The target is formyltetrahydrofolate synthetase from Eggerthella sp., possibly a single domain of it.

Target sequence: MEAKDAKLVLTAALRKMNANTGRKTTLDKAIDSLSSYPAREAIARRDPSAKYSEGLAVAIEMAYNGEAKNKTFARYILDELKGRLSE

Starting minibinder sequence: MSEKERKEFEKIAKRKKKRAKKFKKQGKDKPTFVLKLQVRIIERALNGKMTAEIAAEITRDFDKLLERLLQ

Predicted complex (target, then binder):
């Protein structure tokens, strides 16, 4: 999975979530709210773009996790991804 | 994750990596993206960052989407 493609999905999902909920959060803050792991992985790999590919993977996991809470952004991300793949 | 599950996940990831390279050479971007995403999910499970059950569920669901893309 290319990090630029992951960033596009995450950005589009965020724009829709912000528009629908009235939130004004940024992409970096929204990814951090899902998990600290994407940012930590980007640092560990010395690759800032890893935040987006890991962020997408974490969001998908969270959307499928029946025990996870605060899944709003994760649901927007999964819906955006599936919509783009179905076009 | 059991050793049996680990070996099965490794086999699936290897196969999906090969398929992704094939579709990339054909310029089929959506199948390539799905396969690379599934590999990332499986690798997270192999590294203990996701349960095997959730990774398998995601992989199966995206296999259905992949099948539709290839029709």
């Amino acid at each position: 999975m290319e990090a630029k493609d992951a960033k596009l999905v995450l950005t589009a999902a965020l724009r829709k979530m912000n528009a629908n909920t009235g939130r004004k959060t940024t992409l970096d803050k929204a990814i951090d709210s899902l998990s600290s792991y994407p940012a930590r992985e980007a640092i560990a790999r010395r690759d800032p773009s890893a935040k987006y590919s890991e962020g997408l993977a974490v969001a998908i996991e969270m959307a499928y996790n029946g025990e996870a809470k605060n899944k709003t952004f994760a649901r927007y991300i999964l819906d955006e991804l599936k919509g783009r793949l179905s076009e | 994750m059991s050793e049996k599950e680990r070996k099965e996940f490794e086999k699936i990831a290897k196969r999906k990596k090969k398929r992704a390279k094939k579709f990339k050479k054909q310029g089929k971007d959506k199948p390539t993206f799905v396969l690379k995403l599934q590999v990332r999910i499986i690798e997270r499970a192999l590294n203990g960052k996701m349960t095997a059950e959730i990774a398998a569920e995601i992989t199966r669901d995206f296999d259905k989407l992949l099948e539709r893309l290839l029709q």

All structures and outcomes here are computed predictions, unverified by experiment.

The first mutant changes binder arginine 40 to tryptophan and isoleucine 58 to tryptophan, and shows a large loss in predicted affinity. Arg40, on helix 2, forms a salt bridge with target Glu54. The indole gives that up to lie against target Met1, Leu56 and Ala57. On helix 3, Trp58 meets target Ile60 and Tyr64, as isoleucine does, while binder Lys30 loses its hold on target Arg84 and Leu85. Lost charge pairing and added bulk are both plausible causes. The starting design remains the running best.

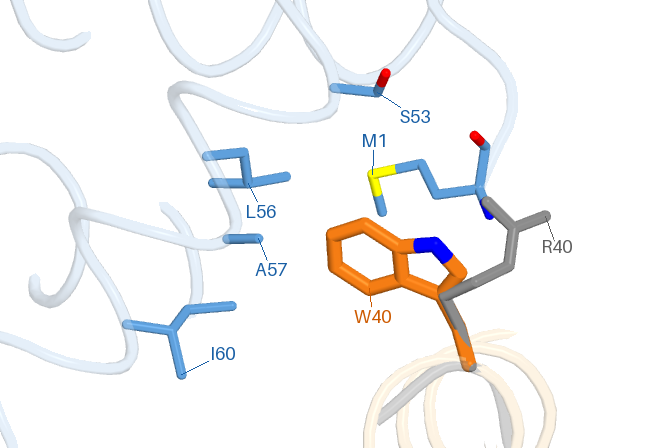
Arginine 40 to tryptophan near target Met1, Leu56 and Ala57, with the old binder laid onto the new pose, the old side chain gray, the new one orange and target residues blue. Throughout, dashed lines are the polar contacts of just the one model drawn; only those that persist from model to model count as bonds in the text.

Swapping isoleucine 58 to methionine and phenylalanine 62 to alanine likely disfavors complex formation strongly. Met58 keeps target Ile60 and Tyr64 and also reaches Glu61. One turn along helix 3, Phe62 rests against target Leu78, Leu81 and Lys82, whereas alanine makes no lasting contact. I suspect the vacated hydrophobic patch, though the two swaps cannot be separated.

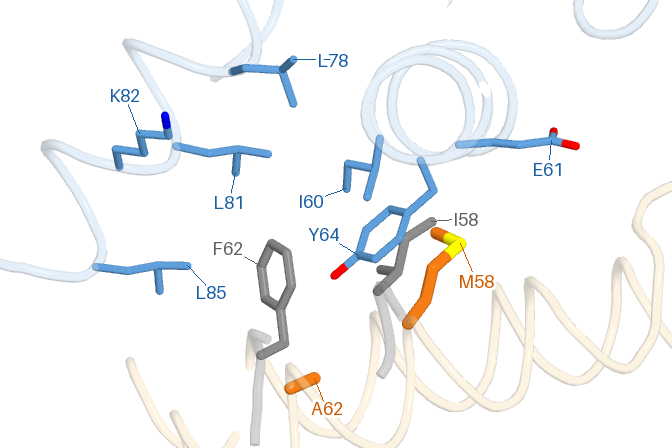
Isoleucine 58 to methionine and phenylalanine 62 to alanine, with target Ile60, Tyr64, Leu78 and Leu81.

For the mutant taking phenylalanine 33 to leucine and aspartate 61 to tyrosine, predicted affinity falls far below the running best. Phe33, on helix 2, touches target Met1, Asp5 and Leu81, and Asp61, on helix 3, hydrogen bonds to target Tyr64. The mutant cannot be placed reliably on the target, so there are no new contacts to explain the drop.

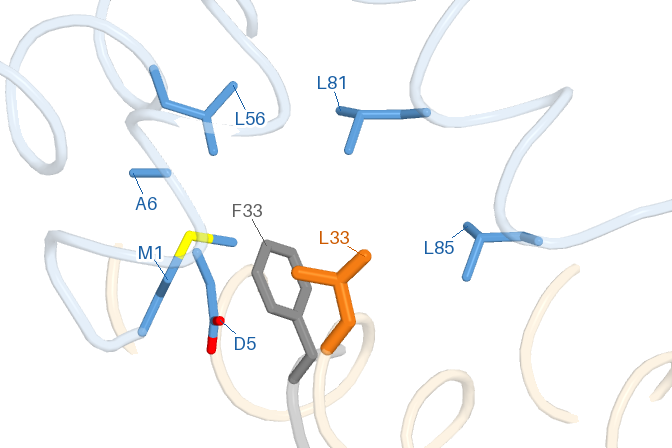
Phenylalanine 33 to leucine, with target Met1, Asp5 and Leu81.

Isoleucine 58 to threonine with phenylalanine 62 to methionine points to a large possible loss of affinity. Thr58 keeps target Tyr64 but lets go of Ile60, and Met62 finds no stable partner. The salt bridge from binder Arg44 to target Glu54 also disappears. Poorer hydrophobic packing along helix 3 is a reasonable explanation.

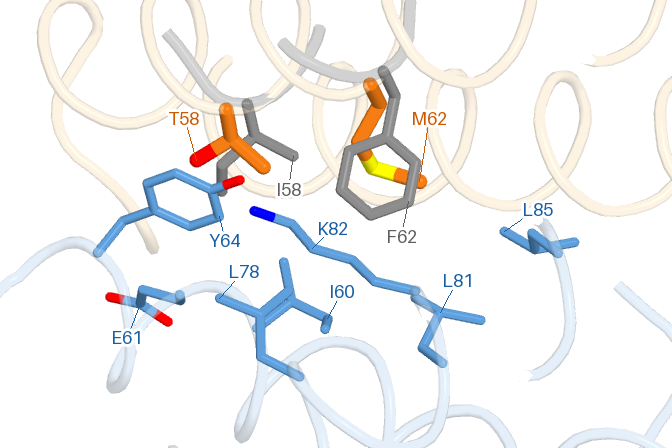
Phenylalanine 62 to methionine and isoleucine 58 to threonine, with target Ile60, Tyr64, Leu78 and Leu81.

Within the binder, changing phenylalanine 33 to glutamine and lysine 36 to glutamine increases predicted affinity. Position 33 keeps target Met1 and trades Asp5 and Leu81 for Leu85. One turn along helix 2, position 36 exchanges a salt bridge with target Glu2 for a hydrogen bond to the Met1 backbone. Neutral amides may suit this end of the target chain, but neither swap can claim the gain alone. Both are carried forward in the new running best.

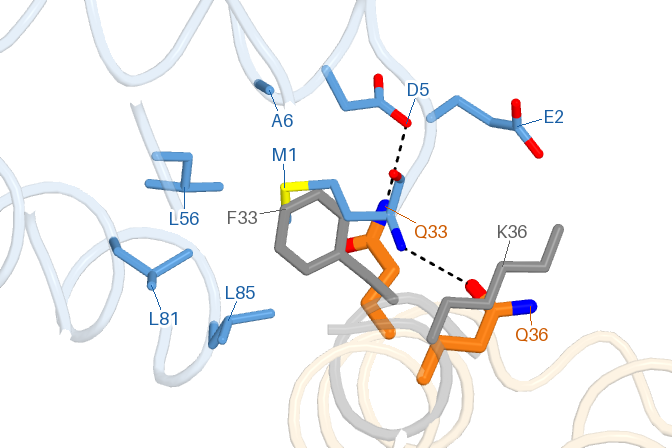
Phenylalanine 33 to glutamine and lysine 36 to glutamine, with target Met1, Glu2, Asp5 and Leu85.

The arginine 40 to lysine mutant, modelled against the target, gains affinity. Lysine preserves the salt bridge to target Glu54 and adds contact with Ala57, while binder Ile41 picks up target Ile60. The like charge of target Arg45 is still close, so the benefit may come from a slimmer cation fitting more snugly. Lys40 joins the running best.

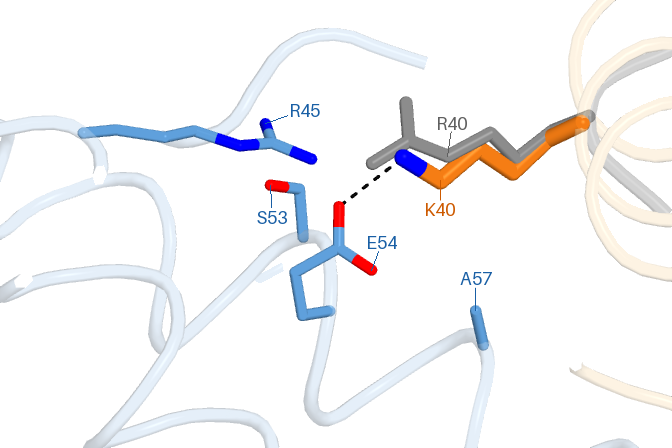
Arginine 40 to lysine, with target Arg45, Glu54 and Ala57.

Glutamine 33 to threonine likely leaves complex formation about as it is. In the running best, Gln33 now touches target Met1 and hydrogen bonds to Asp5. Threonine drops that bond but contacts target Met1 and Leu85, suggesting that a little packing can substitute for it. Gln33 stays.

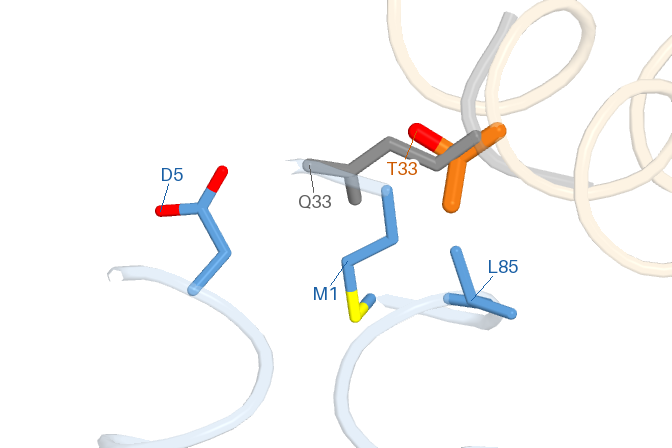
Glutamine 33 to threonine, with target Met1, Asp5 and Leu85.

With glutamine 33 to isoleucine and phenylalanine 62 to isoleucine, expected affinity falls steeply. Ile33 leaves target Met1 and Asp5 for Leu85, and binder Gln36 and Leu37 also lose target Met1. Ile62 fails to hold target Leu78 and Leu81. Either site could be responsible, but hydrophobicity alone seems insufficient to reproduce the reach of the phenyl ring.

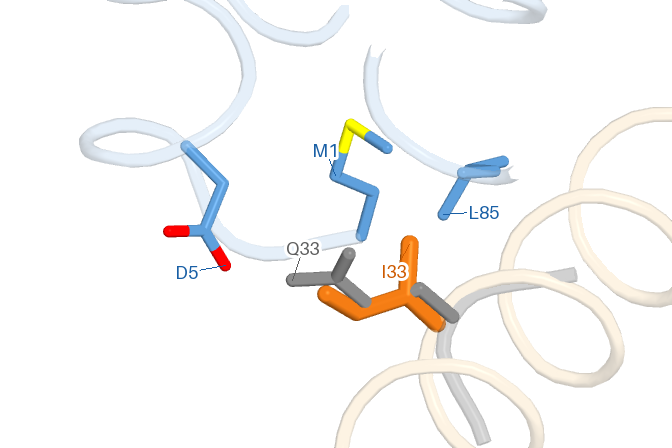
Glutamine 33 to isoleucine, with target Met1, Asp5 and Leu85.

Lysine 49 to tryptophan comes out as probably neutral for affinity. Lys49 sits in the loop between helices 2 and 3 and leans on target Tyr37. Tryptophan does the same, and its larger surface finds no further partner. The swap is not kept.

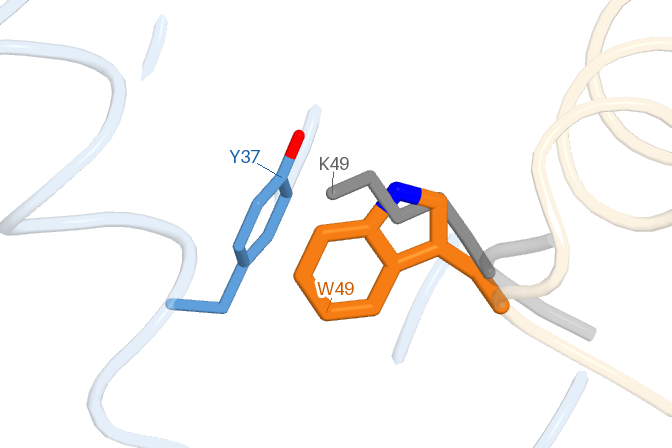
Lysine 49 to tryptophan, with target Tyr37.

Changing binder isoleucine 58 to valine does not appreciably alter predicted affinity. Valine retains target Ile60 and Tyr64, and binder Ile54 gains contact with target Glu61. A compact, branched hydrophobe apparently serves here even when one carbon shorter. The running best keeps Ile58.

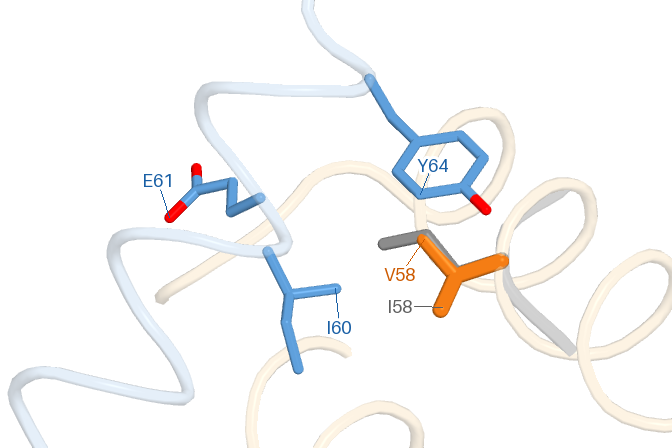
Isoleucine 58 to valine, with target Ile60, Glu61 and Tyr64.

The phenylalanine 23 to tyrosine mutant shows essentially no change in computed affinity. This position is on helix 1, where neither ring makes sustained contact with the target, so the hydroxyl presumably has nothing to offer the interface. Phe23 remains.

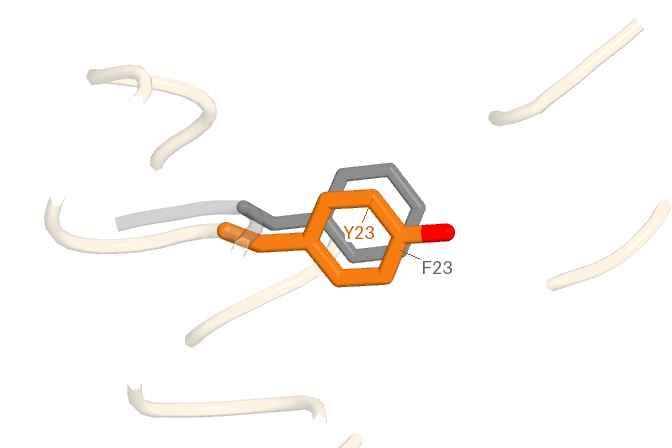
Phenylalanine 23 to tyrosine, with no target residue near enough to draw.

Lysine 49 to asparagine likely has little effect on complex formation. The shorter side chain only grazes target Tyr37 and Glu61, which suggests that the lysine's contact with Tyr37 contributes little. The running best is unchanged.

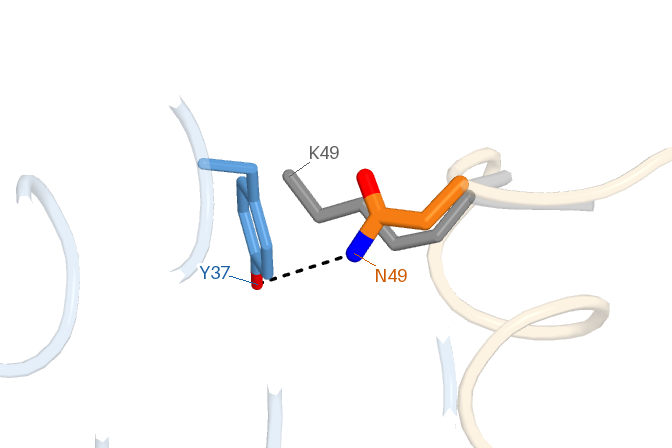
Lysine 49 to asparagine, with target Tyr37.

For glutamine 33 to methionine with lysine 49 to histidine, predicted affinity stays roughly level. Met33 replaces the hydrogen bond to target Asp5 with packing across Met1, Asp5 and Leu85, and His49 maintains contact with target Tyr37. This fits the tolerance both positions show in single swaps, and neither change is adopted.

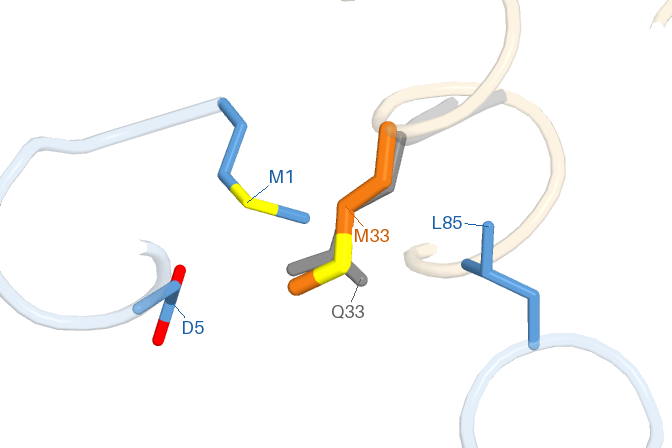
Glutamine 33 to methionine, with target Met1, Asp5 and Leu85.

Leucine 37 to isoleucine with alanine 56 to lysine registers as probably making no difference to affinity. On helix 2, either isomer at 37 contacts target Met1 and Leu81. Position 56, on helix 3, does not engage the target as alanine or lysine. Binder Leu65 adds target Ser86 without evident benefit, and the running best stands.

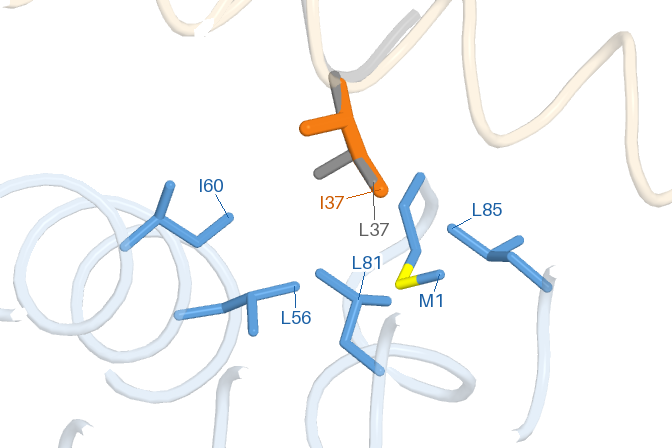
Leucine 37 to isoleucine, with target Met1 and Leu81.

In the binder, swapping glutamine 36 to tyrosine and phenylalanine 62 to threonine sharply decreases modelled affinity. Tyr36 loses the hydrogen bond to the target Met1 backbone and merely brushes that residue, while Thr62 no longer holds target Leu78 and Leu81. Binder Gln33 also loses target Asp5, and binder Leu37 loses target Met1 and Leu81. Both helices appear to loosen, so neither swap can be singled out.

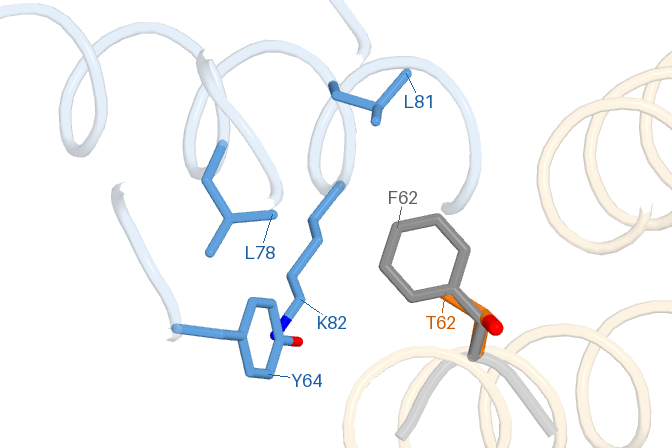
Phenylalanine 62 to threonine, with target Leu78, Leu81 and Lys82.

The mutant with isoleucine 54 to glutamine and isoleucine 58 to tyrosine shows a large loss in predicted affinity. Position 54, on helix 3, leaves target Asn65 to touch Tyr64 and hydrogen bond to the Glu61 backbone. Tyr58 still meets target Ile60 and Tyr64, but binder Asp61 loses its salt bridge to target Lys82. The contacts do not fully explain so large a drop, though crowding by the ring is possible.

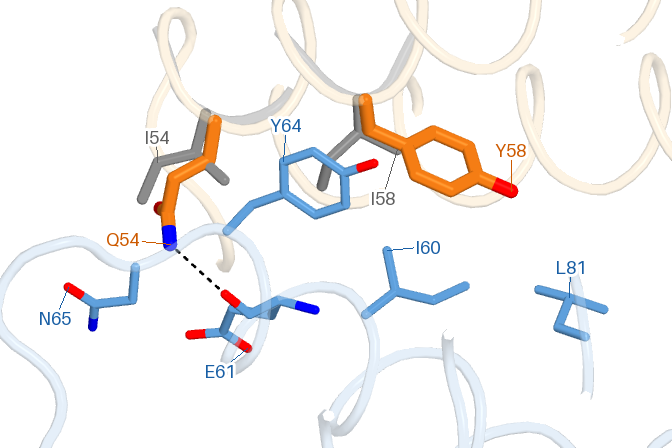
Isoleucine 58 to tyrosine and isoleucine 54 to glutamine, with target Ile60, Glu61, Tyr64 and Asn65.

The best design overall carries phenylalanine 33 to glutamine, lysine 36 to glutamine and arginine 40 to lysine.

Final sequence: MSEKERKEFEKIAKRKKKRAKKFKKQGKDKPTQVLQLQVKIIERALNGKMTAEIAAEITRDFDKLLERLLQ

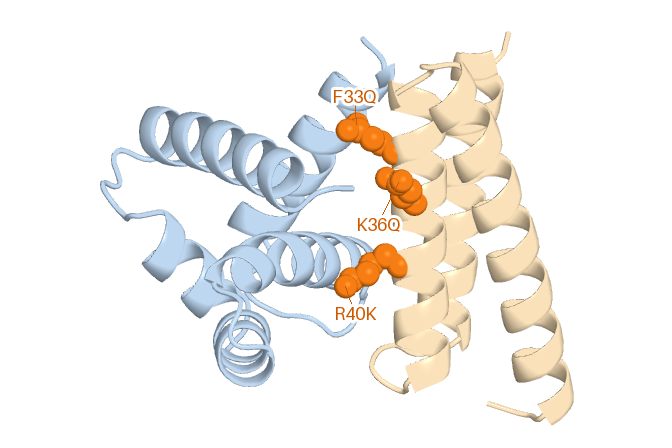
The whole final complex, with the target pale blue, the binder pale orange and side chains that differ from the start as orange spheres.

The predictions favor a binder that presents helices 2 and 3 with closely fitted hydrophobic side chains. Binder position 62 appears to want phenylalanine against target Leu78 and Leu81: alanine, methionine, isoleucine and threonine all lose that contact and accompany large predicted losses, although each comes with another swap. Position 58 suits isoleucine or valine against target Ile60 and Tyr64. Aromatics, methionine and threonine there look risky, with the same caveat. Leucine or isoleucine serves at 37.

Around this core, the predictions favor polar partners. Binder Lys40 does better than arginine beside target Glu54, and the glutamine pair at 33 and 36 suits target Met1 and Asp5, with threonine or methionine also tolerated at 33. It seems prudent to preserve binder Arg44 against target Glu54 and Glu61, and binder Asp61 against target Tyr64 and Lys82, though neither is tested alone. The swaps tried at binder positions 23, 49 and 56 offer no predicted gain.